User: The target is a putative bacterial 3-methyladenine DNA glycosylase: MGRVLTKKFFDRSTIKVSKELLGKFLVRKDGRKTISATITEVEAYVGQRDLASHASRGKTERTKVMFGKPGQWYVYLIYGMYCCLNIVTEREEYPAAILIRGVEGISGPGRVCKYFKINKKLNEKQANKKTGLWIEDRGIKINPVRGKTSKTSAAPPARASNEVNPRSIKRGKRVGVDYAGAWKHKLWRFYL

The starting binder is an antibody Fv: VH: DVQLKQSGSSLVQPSQSLSVTCTVSGFSLTSSFIHWVRQSPGKGLEWLGVISPEGEGYYNAAFISRLSITKDNSKSQVFFKMNSLQARDTAIYYCARTQVYLSPNIAMEYWGQGTSVTVSS VL: DIQVTQTPSSLSASLGGKVTITCKTSQDIEDELAWYQHKPGKGPRLLIHYASILQPGIPSRFSGSGSGRDYSFSISNLEPEDIATYYCLQLYSRPTFGGGTKLEIK

Co-folded model of the target and the binder:
Amino acid sequence: MGRVLTKKFFDRSTIKVSKELLGKFLVRKDGRKTISATITEVEAYVGQRDLASHASRGKTERTKVMFGKPGQWYVYLIYGMYCCLNIVTEREEYPAAILIRGVEGISGPGRVCKYFKINKKLNEKQANKKTGLWIEDRGIKINPVRGKTSKTSAAPPARASNEVNPRSIKRGKRVGVDYAGAWKHKLWRFYL
Amino acid sequence: DVQLKQSGSSLVQPSQSLSVTCTVSGFSLTSSFIHWVRQSPGKGLEWLGVISPEGEGYYNAAFISRLSITKDNSKSQVFFKMNSLQARDTAIYYCARTQVYLSPNIAMEYWGQGTSVTVSS
Amino acid sequence: DIQVTQTPSSLSASLGGKVTITCKTSQDIEDELAWYQHKPGKGPRLLIHYASILQPGIPSRFSGSGSGRDYSFSISNLEPEDIATYYCLQLYSRPTFGGGTKLEIK
Repeated sequence: MGRVLTKKFFDRSTIKVSKELLGKFLVRKDGRKTISATITEVEAYVGQRDLASHASRGKTERTKVMFGKPGQWYVYLIYGMYCCLNIVTEREEYPAAILIRGVEGISGPGRVCKYFKINKKLNEKQANKKTGLWIEDRGIKINPVRGKTSKTSAAPPARASNEVNPRSIKRGKRVGVDYAGAWKHKLWRFYL
Repeated sequence: DVQLKQSGSSLVQPSQSLSVTCTVSGFSLTSSFIHWVRQSPGKGLEWLGVISPEGEGYYNAAFISRLSITKDNSKSQVFFKMNSLQARDTAIYYCARTQVYLSPNIAMEYWGQGTSVTVSS
Repeated sequence: DIQVTQTPSSLSASLGGKVTITCKTSQDIEDELAWYQHKPGKGPRLLIHYASILQPGIPSRFSGSGSGRDYSFSISNLEPEDIATYYCLQLYSRPTFGGGTKLEIK
């Protein structure tokens, strides 16, 4: 049914991966219990020049994972308490990652981590079933439309005999990066 | 312009509760952490807790049993409540802001004016 | 929790002089340390974040340095308005202030 996203999927442009993650399922298995939800909001952090990125200060014990293999989890705690889940993208030695900010029904990085029981033990682990935290493609279609839908615009044509309208990608500035100089203006937050 | 304005000073009887309201302007509570810090006479600054952008409270372990931080995003207000006050809780209480960060943890850059709290003897 | 030891607890120095305050932490905090100035009747003022980066509008006579578990803060060319209590704050974990350093001039 669902296809597990592997290293190959994440070894691509962070912006492309960010958009494609919308509609994919974040899946957590902890013992016999499995929970999943559709990813609805992400933020991209790309390269050392991105002043909003942890990597802009270079490779440290905390940030070294961003320079590592794509498809690894990067989990850190703000003030040791507020958990943020990121997935590493692009080639080794190029620091890039995507923050998962929301899933269906749950908004905010800390709430996502709380719901999926994510902690620092998952840091640097590969996103796969063995780790117990991974991402699946379950065939949900998402339109790559930019900007907001018009209030009076006609609905997209139905496909074949189906009346389902795919949701569209919206773009915005990343949250809480006012310190990042011109990089605070990048529209690298993608959401449904 | 970022501002944090606190409710006025209080005289509190021993074992009673303190409530302080921090009203913010120039930013959204949905994109910031609001911390609470106190300065007691003869003592230094002491971090008490924080409320996240999502409204989750995180507390100094020494205060977790008697401290509650909540907020109302639509009113731009953060509510600090501490129960069971004693003389040692006499202090100036501050609210302070940090933005939500994916860069290194950033210190509290904007502070309220402080609320002087005296626990009567 | 991370313990923070700030020394000295008080200082007396001459106008135009230089002072240095230190903070030691119980573990590596990866430069996630700030320095504050606190004057009676005012809220704390952030001077330096991330161990060494001056906040906008703070004079260059204020400086910070260090790494790992050992951090220093200095004020050069002391002025009368520098009379205050100074604090470090670690932010790597649950925020923890140092004990403070009361600075007197003359």

Where does it sit?

Model: It covers the target loop around Tyr79, Met81 and Tyr82, reaching out to Arg62, Arg111 and Asp178. Target residues carry no prefix, H: and L: mark the heavy and light chains, and numbering is sequential along each chain. All structures and binding changes come from a computer model's assessment of each variant, not from experiment. Each round is compared with the template, the best design so far.

User: What happens with tyrosine in place of H:Phe33, valine in place of H:Asn105 and tyrosine in place of H:Ile106?

Model: The predicted effect is negative, so the starting design remains the template. In CDR-H1, the new ring keeps its neighbours Ile78, Tyr79 and Tyr82. In CDR-H3, valine only grazes Tyr79, where asparagine rested against both it and Ile78, and position 106 loses its backbone hydrogen bond to Tyr79. A looser hold on that tyrosine may be the cost.

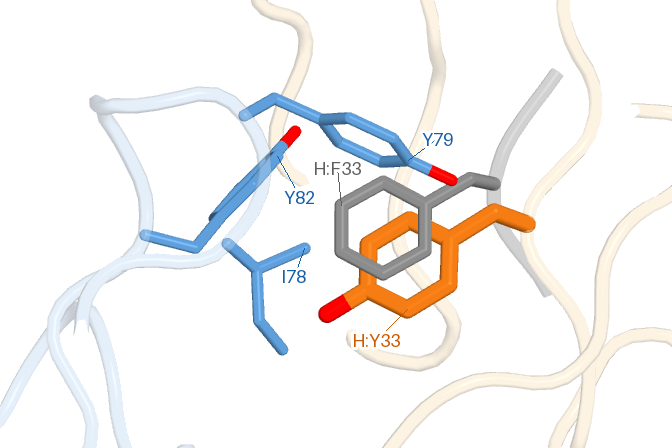
Tyrosine in place of H:Phe33, with the old side chain gray, the new one orange, and the target's Ile78, Tyr79 and Tyr82 blue. Throughout, dashed lines are the polar contacts of just the one model drawn; a bond that most other predictions lack is treated as absent in the text.

User: How about leucine in place of H:Glu56, methionine in place of H:Leu102 and lysine in place of H:Ile106?

Model: This is a predicted gain, and all three enter the template. In CDR-H2, H:Leu56 trades a salt bridge with Lys114 for contact with Gly110 and Arg111. The flexible H:Met102 lies against Tyr45 and His54, where leucine met Tyr45 and Tyr76. H:Lys106 preserves the backbone bond to Tyr79 and reaches Tyr179. Better packing is a plausible reason, though no single mutation can take the credit.

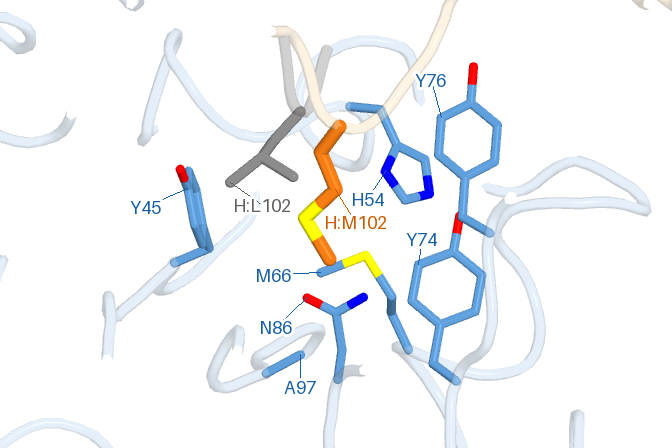
Methionine in place of H:Leu102, among target residues including Tyr45, His54 and Tyr76.

User: And glycine in place of H:Ser52, with leucine in place of H:Gln99?

Model: The pair is predicted to destabilize the complex. Serine touched Tyr82, while glutamine lay along Gly176 and hydrogen-bonded to Asp178. Neither replacement holds a steady contact: glycine has no side chain, and leucine's cannot form hydrogen bonds.

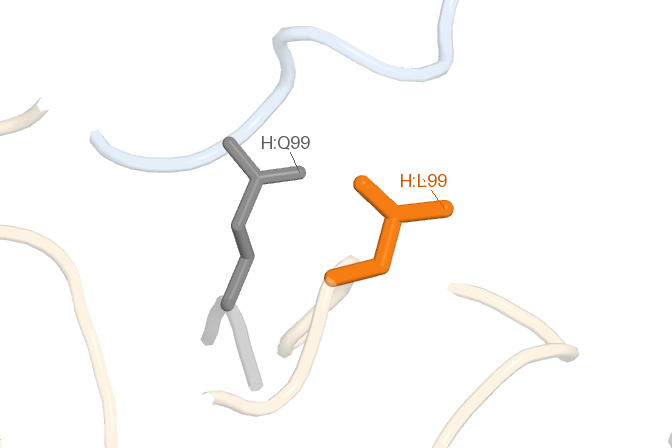
Leucine in place of H:Gln99, with the old binder laid onto the new pose and no target residue near enough to draw.

User: What does aspartate in place of H:Glu54 do?

Model: Its predicted effect is positive, and it joins the template. Both acids hydrogen-bond to Tyr82 and the backbone of Gly110 and Arg111, so the local contacts don't explain the gain. Elsewhere, L:Tyr50 adds a hydrogen bond to Arg57. Perhaps the shorter side chain holds the same network with less strain.

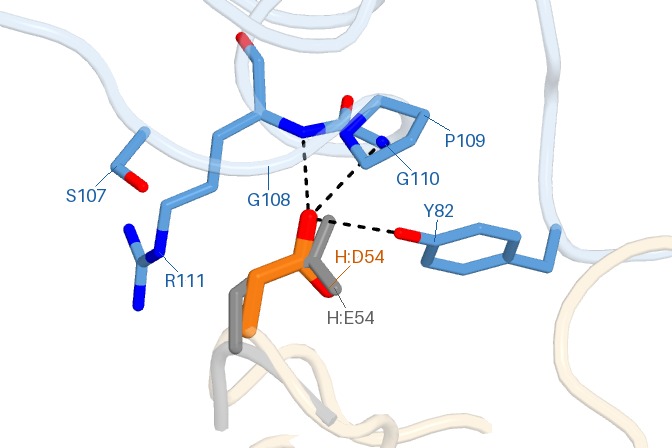
Aspartate in place of H:Glu54, beside Tyr82, Gly110 and Arg111.

User: Suppose we put glutamate in place of H:Asp54 and phenylalanine in place of H:Tyr58?

Model: That gives a predicted loss. Position 54 keeps its bonds, and either ring at 58 rests against Met81 and Tyr82. Undoing the previous round's gain could account for the result, leaving phenylalanine's own effect unclear.

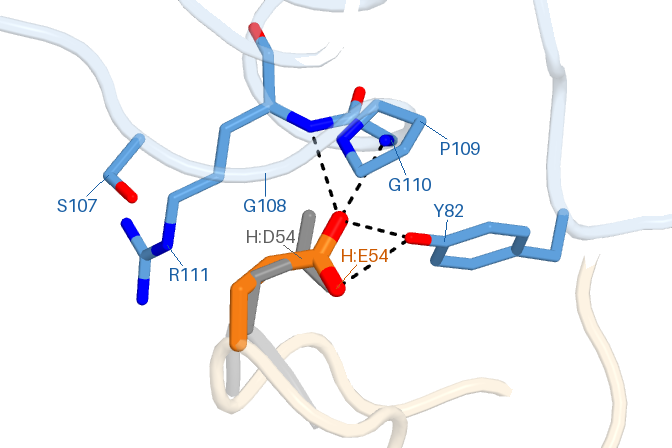
Glutamate in place of H:Asp54, next to Tyr82, Gly110 and Arg111.

User: What about alanine in place of H:Leu56, asparagine in place of H:Thr98 and arginine in place of H:Asn105?

Model: The predicted loss is large. H:Asn98 maintains threonine's hydrogen bond to Tyr79, but alanine falls short of Gly110 and Arg111. Arginine gives up H:Asn105's bond to the Tyr79 backbone, and H:Lys106 also loses its bond to that residue. Weakening two patches together probably explains the size.

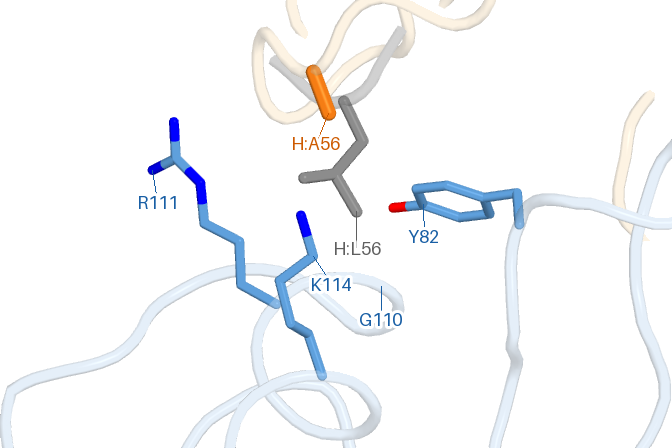
Alanine in place of H:Leu56, near Gly110, Arg111 and Lys114.

User: How do phenylalanine in place of H:Tyr101, glycine in place of H:Ser103 and lysine in place of H:Asn105 fare?

Model: The predicted effect is neutral, and the template stands. Phenylalanine retains Tyr82, Pro109 and Val175 and adds Ile78. Glycine keeps serine's bond to Tyr179, which needs only the backbone. Lysine leaves Tyr79 for Tyr179, suggesting that asparagine's bond is dispensable in this combination.

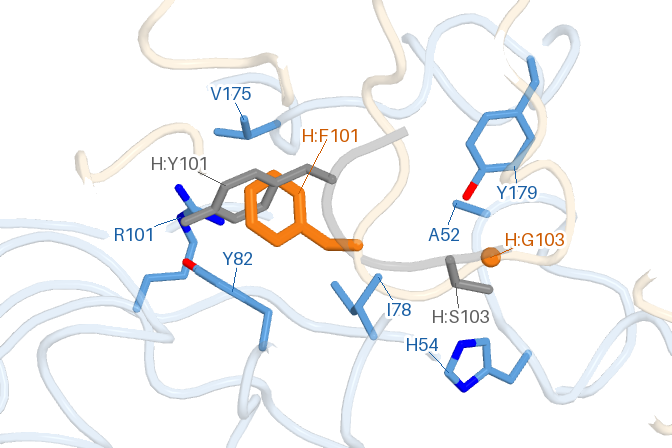
Phenylalanine in place of H:Tyr101 and glycine in place of H:Ser103, with Ile78, Tyr82, Val175 and Tyr179.

User: And phenylalanine in place of H:Tyr101 alone?

Model: Predicted binding hardly changes. The ring stays against Val175 but loses Tyr82 and Pro109, so neither those contacts nor the hydroxyl seems essential.

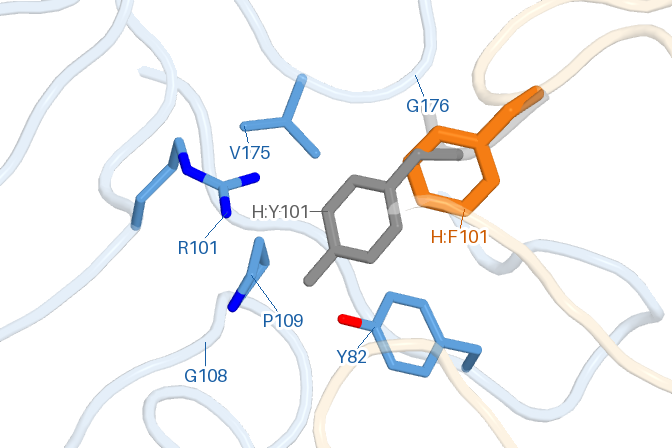
Phenylalanine in place of H:Tyr101, near Tyr82, Pro109 and Val175.

User: What follows from serine in place of H:Thr98?

Model: There is no clear predicted gain or loss. Serine's hydroxyl preserves the bond to Tyr79, so threonine's methyl appears unnecessary. In the light chain, L:Glu30 gains a salt bridge with Arg62 and L:Tyr92 a backbone bond with Gly80, while L:Tyr50 loses its bond to Arg57.

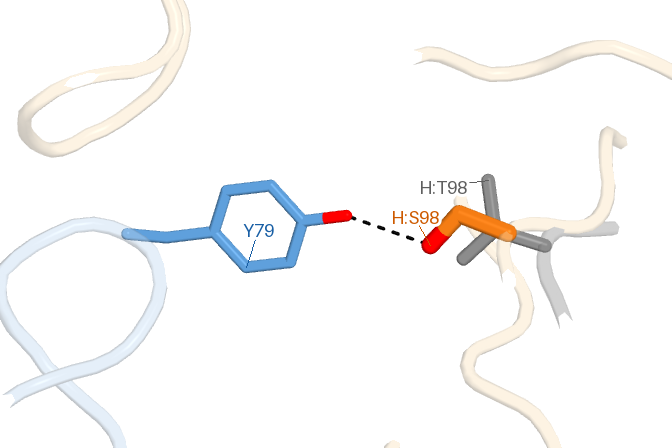
Serine in place of H:Thr98, beside Tyr79.

User: What if we put glycine in place of H:Tyr101 and leucine in place of H:Met102?

Model: Predicted stability stays about level. Glycine gives up the ring's contacts but forms a backbone hydrogen bond with Gly176, which may compensate. Leucine keeps methionine's backbone bond to His54, drops the one to Tyr76, and nestles against Tyr45 and His54. Neither mutation is kept.

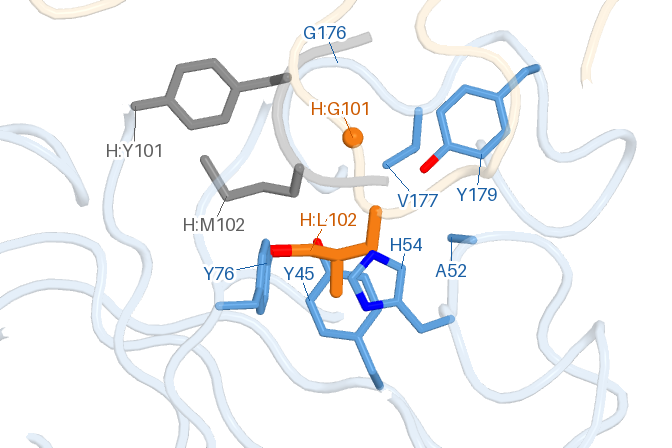
Glycine in place of H:Tyr101 and leucine in place of H:Met102, with Tyr45, His54, Tyr76 and Gly176.

User: How about tyrosine in place of H:Phe33 and tryptophan in place of H:Tyr101?

Model: Together they are predicted to destabilize the complex considerably. Position 33 still meets Ile78, Tyr79 and Tyr82. Tryptophan brushes many residues, including Tyr76, Cys84 and Leu99, without settling as tyrosine did against Tyr82, Pro109 and Val175. It may be too bulky, but H:Tyr33 also featured in the first round's loss and could share the blame.

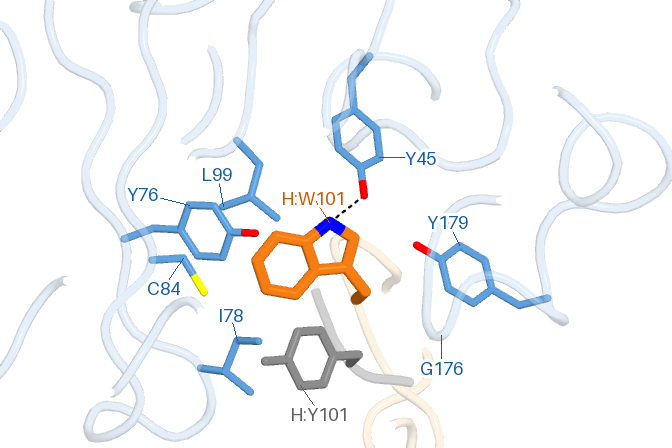
Tryptophan in place of H:Tyr101, among target residues including Tyr76, Ile78, Cys84 and Leu99.

User: And threonine in place of H:Ser31, with asparagine in place of H:Tyr58?

Model: The effect is predicted to be negative. Threonine firms up a faint contact with Val175. Asparagine keeps Met81 and bonds to the Tyr79 backbone, but loses Tyr82. H:Trp47 also leaves Met81, and H:Asp54 loses a bond to Arg111, so the ring at 58 may help seat its neighbours.

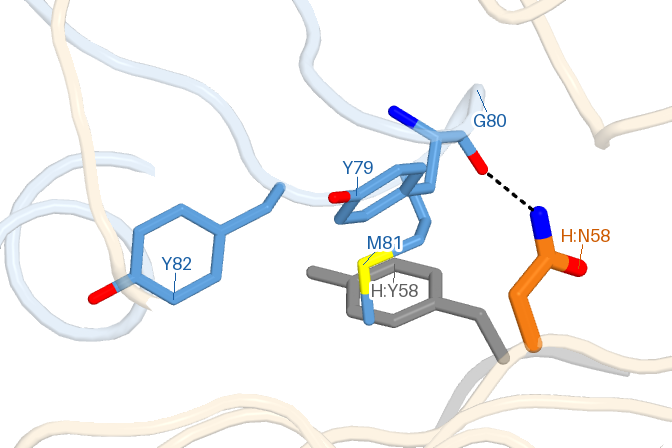
Asparagine in place of H:Tyr58, beside Tyr79, Met81 and Tyr82.

User: What does lysine in place of L:Tyr92 do?

Model: It makes little predicted difference and is not adopted. This CDR-L3 position exchanges contact with Arg62 for a backbone bond with Gly80, while bringing a positive charge near Lys120. These effects may cancel.

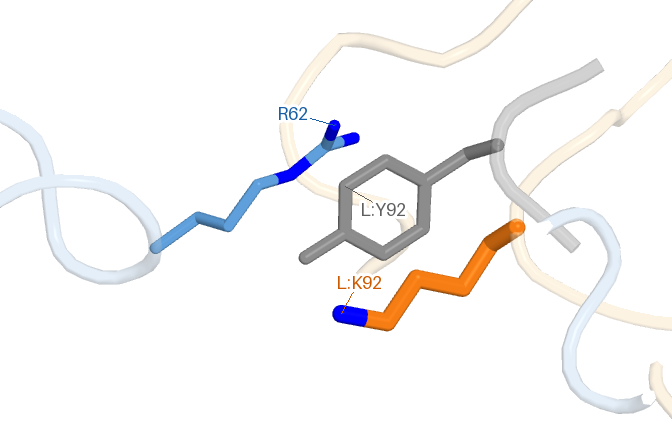
Lysine in place of L:Tyr92, with Arg62.

User: What about methionine in place of H:Phe33, arginine in place of H:Tyr58 and asparagine in place of L:Tyr92?

Model: A large predicted loss results. Both heavy-chain replacements keep their predecessors' partners, while asparagine only skims Arg62. Despite some new contacts elsewhere, H:Asp54 loses Tyr82 and H:Gln99 shifts its bond from the side chain of Asp178 to the backbone. Replacing two rings with flexible chains may unsettle the fit around Tyr82.

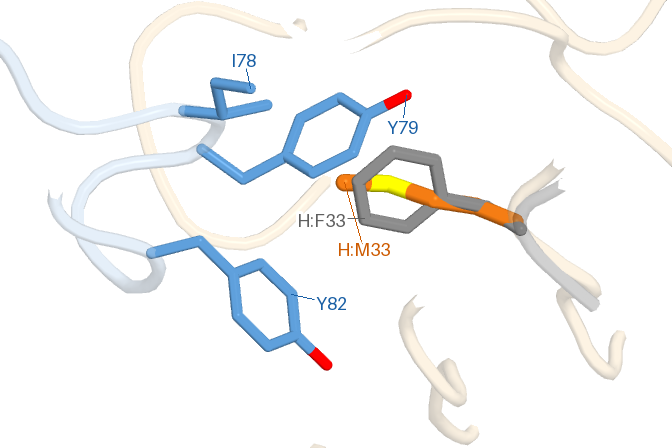
Methionine in place of H:Phe33, against Ile78, Tyr79 and Tyr82.

User: And phenylalanine in place of H:Tyr58, with glycine in place of H:Val100?

Model: The pair is predicted to stabilize the complex, and both go into the template. Phenylalanine keeps Met81 and Tyr82. Glycine trades valine's contact with Tyr179 for a backbone bond with Gly176. H:Gln99 gains Tyr179 and a bond to the Asp178 backbone, while H:Tyr101 swaps Val175 for Cys84. Glycine's flexibility may let CDR-H3 settle closer, though neither mutation appears alone.

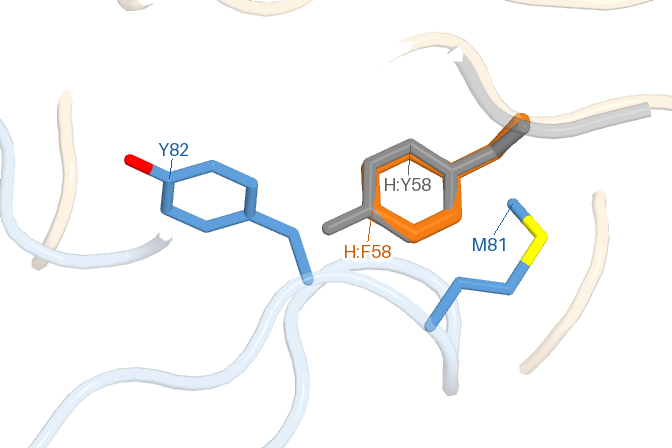
Phenylalanine in place of H:Tyr58, beside Met81 and Tyr82.

User: What happens with valine in place of H:Ser52 and tryptophan in place of H:Phe58?

Model: The predicted effect is strongly negative, so the template is unchanged. Valine still touches Tyr82, but tryptophan keeps only Met81. In CDR-H3, H:Tyr101 loses Leu99 and H:Met102 loses Tyr74. Two larger side chains may crowd the area around Tyr82 and shift the binder.

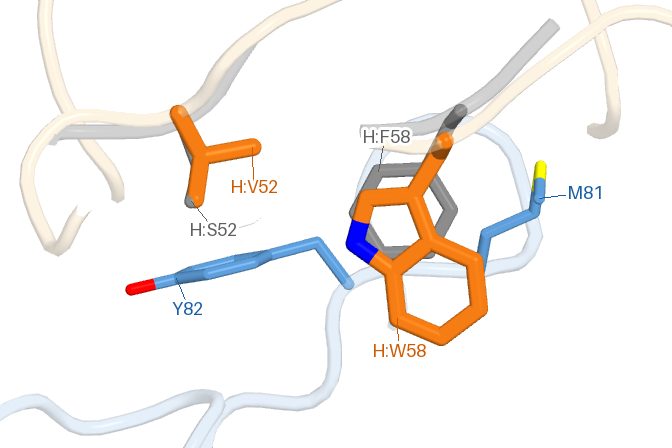
Tryptophan in place of H:Phe58 and valine in place of H:Ser52, with Met81 and Tyr82.

User: Which design comes out best overall?

Model: The one carrying H:Asp54, H:Leu56, H:Phe58, H:Gly100, H:Met102 and H:Lys106, which has a confidently modelled interface and a large predicted gain over the start: VH: DVQLKQSGSSLVQPSQSLSVTCTVSGFSLTSSFIHWVRQSPGKGLEWLGVISPDGLGFYNAAFISRLSITKDNSKSQVFFKMNSLQARDTAIYYCARTQGYMSPNKAMEYWGQGTSVTVSS VL: DIQVTQTPSSLSASLGGKVTITCKTSQDIEDELAWYQHKPGKGPRLLIHYASILQPGIPSRFSGSGSGRDYSFSISNLEPEDIATYYCLQLYSRPTFGGGTKLEIK

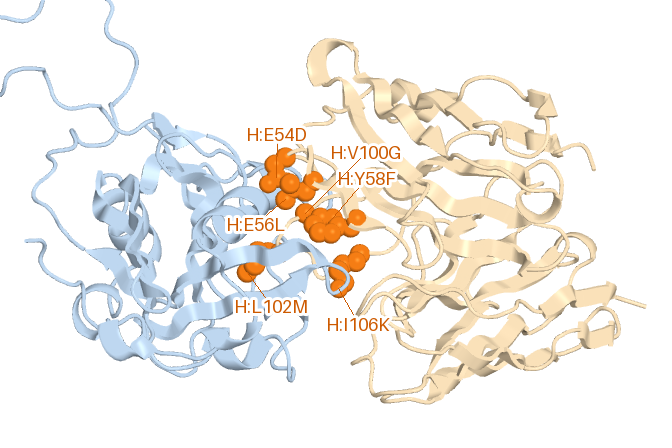
The final complex, with the target pale blue, the binder pale orange and the side chains that differ from the start as orange spheres.

User: So what does this target want from a binder?

Model: The predictions favor a close fit around Tyr79, Met81 and Tyr82. Tyr79 takes hydrogen bonds from H:His35, a small hydroxyl side chain at H:98, and the backbones of H:106 and L:94. Around Met81 and Tyr82, the predictions favor phenylalanine at H:33, a single aromatic ring at H:58 and serine at H:52. The clearest individual preference is aspartate over glutamate at H:54, facing Gly110 and Arg111, where H:Leu56 adds nonpolar contact.

In CDR-H3, the best design pairs a polar H:Gln99 and a flexible H:Gly100 with the Gly176 to Tyr179 loop, and sets a hydrophobic H:102 against Tyr45 and His54. At the edges, H:Arg97 and L:Glu32 form salt bridges with Asp178 and Arg62. H:101 and L:92 tolerate some variation.

The changes to avoid are replacing H:Phe33, H:Ser52 or H:Gln99, shrinking H:Leu56, removing the ring at H:58, and putting tryptophan at H:58 or H:101. Each comes with a predicted loss, but always alongside other mutations, so these warnings are tentative.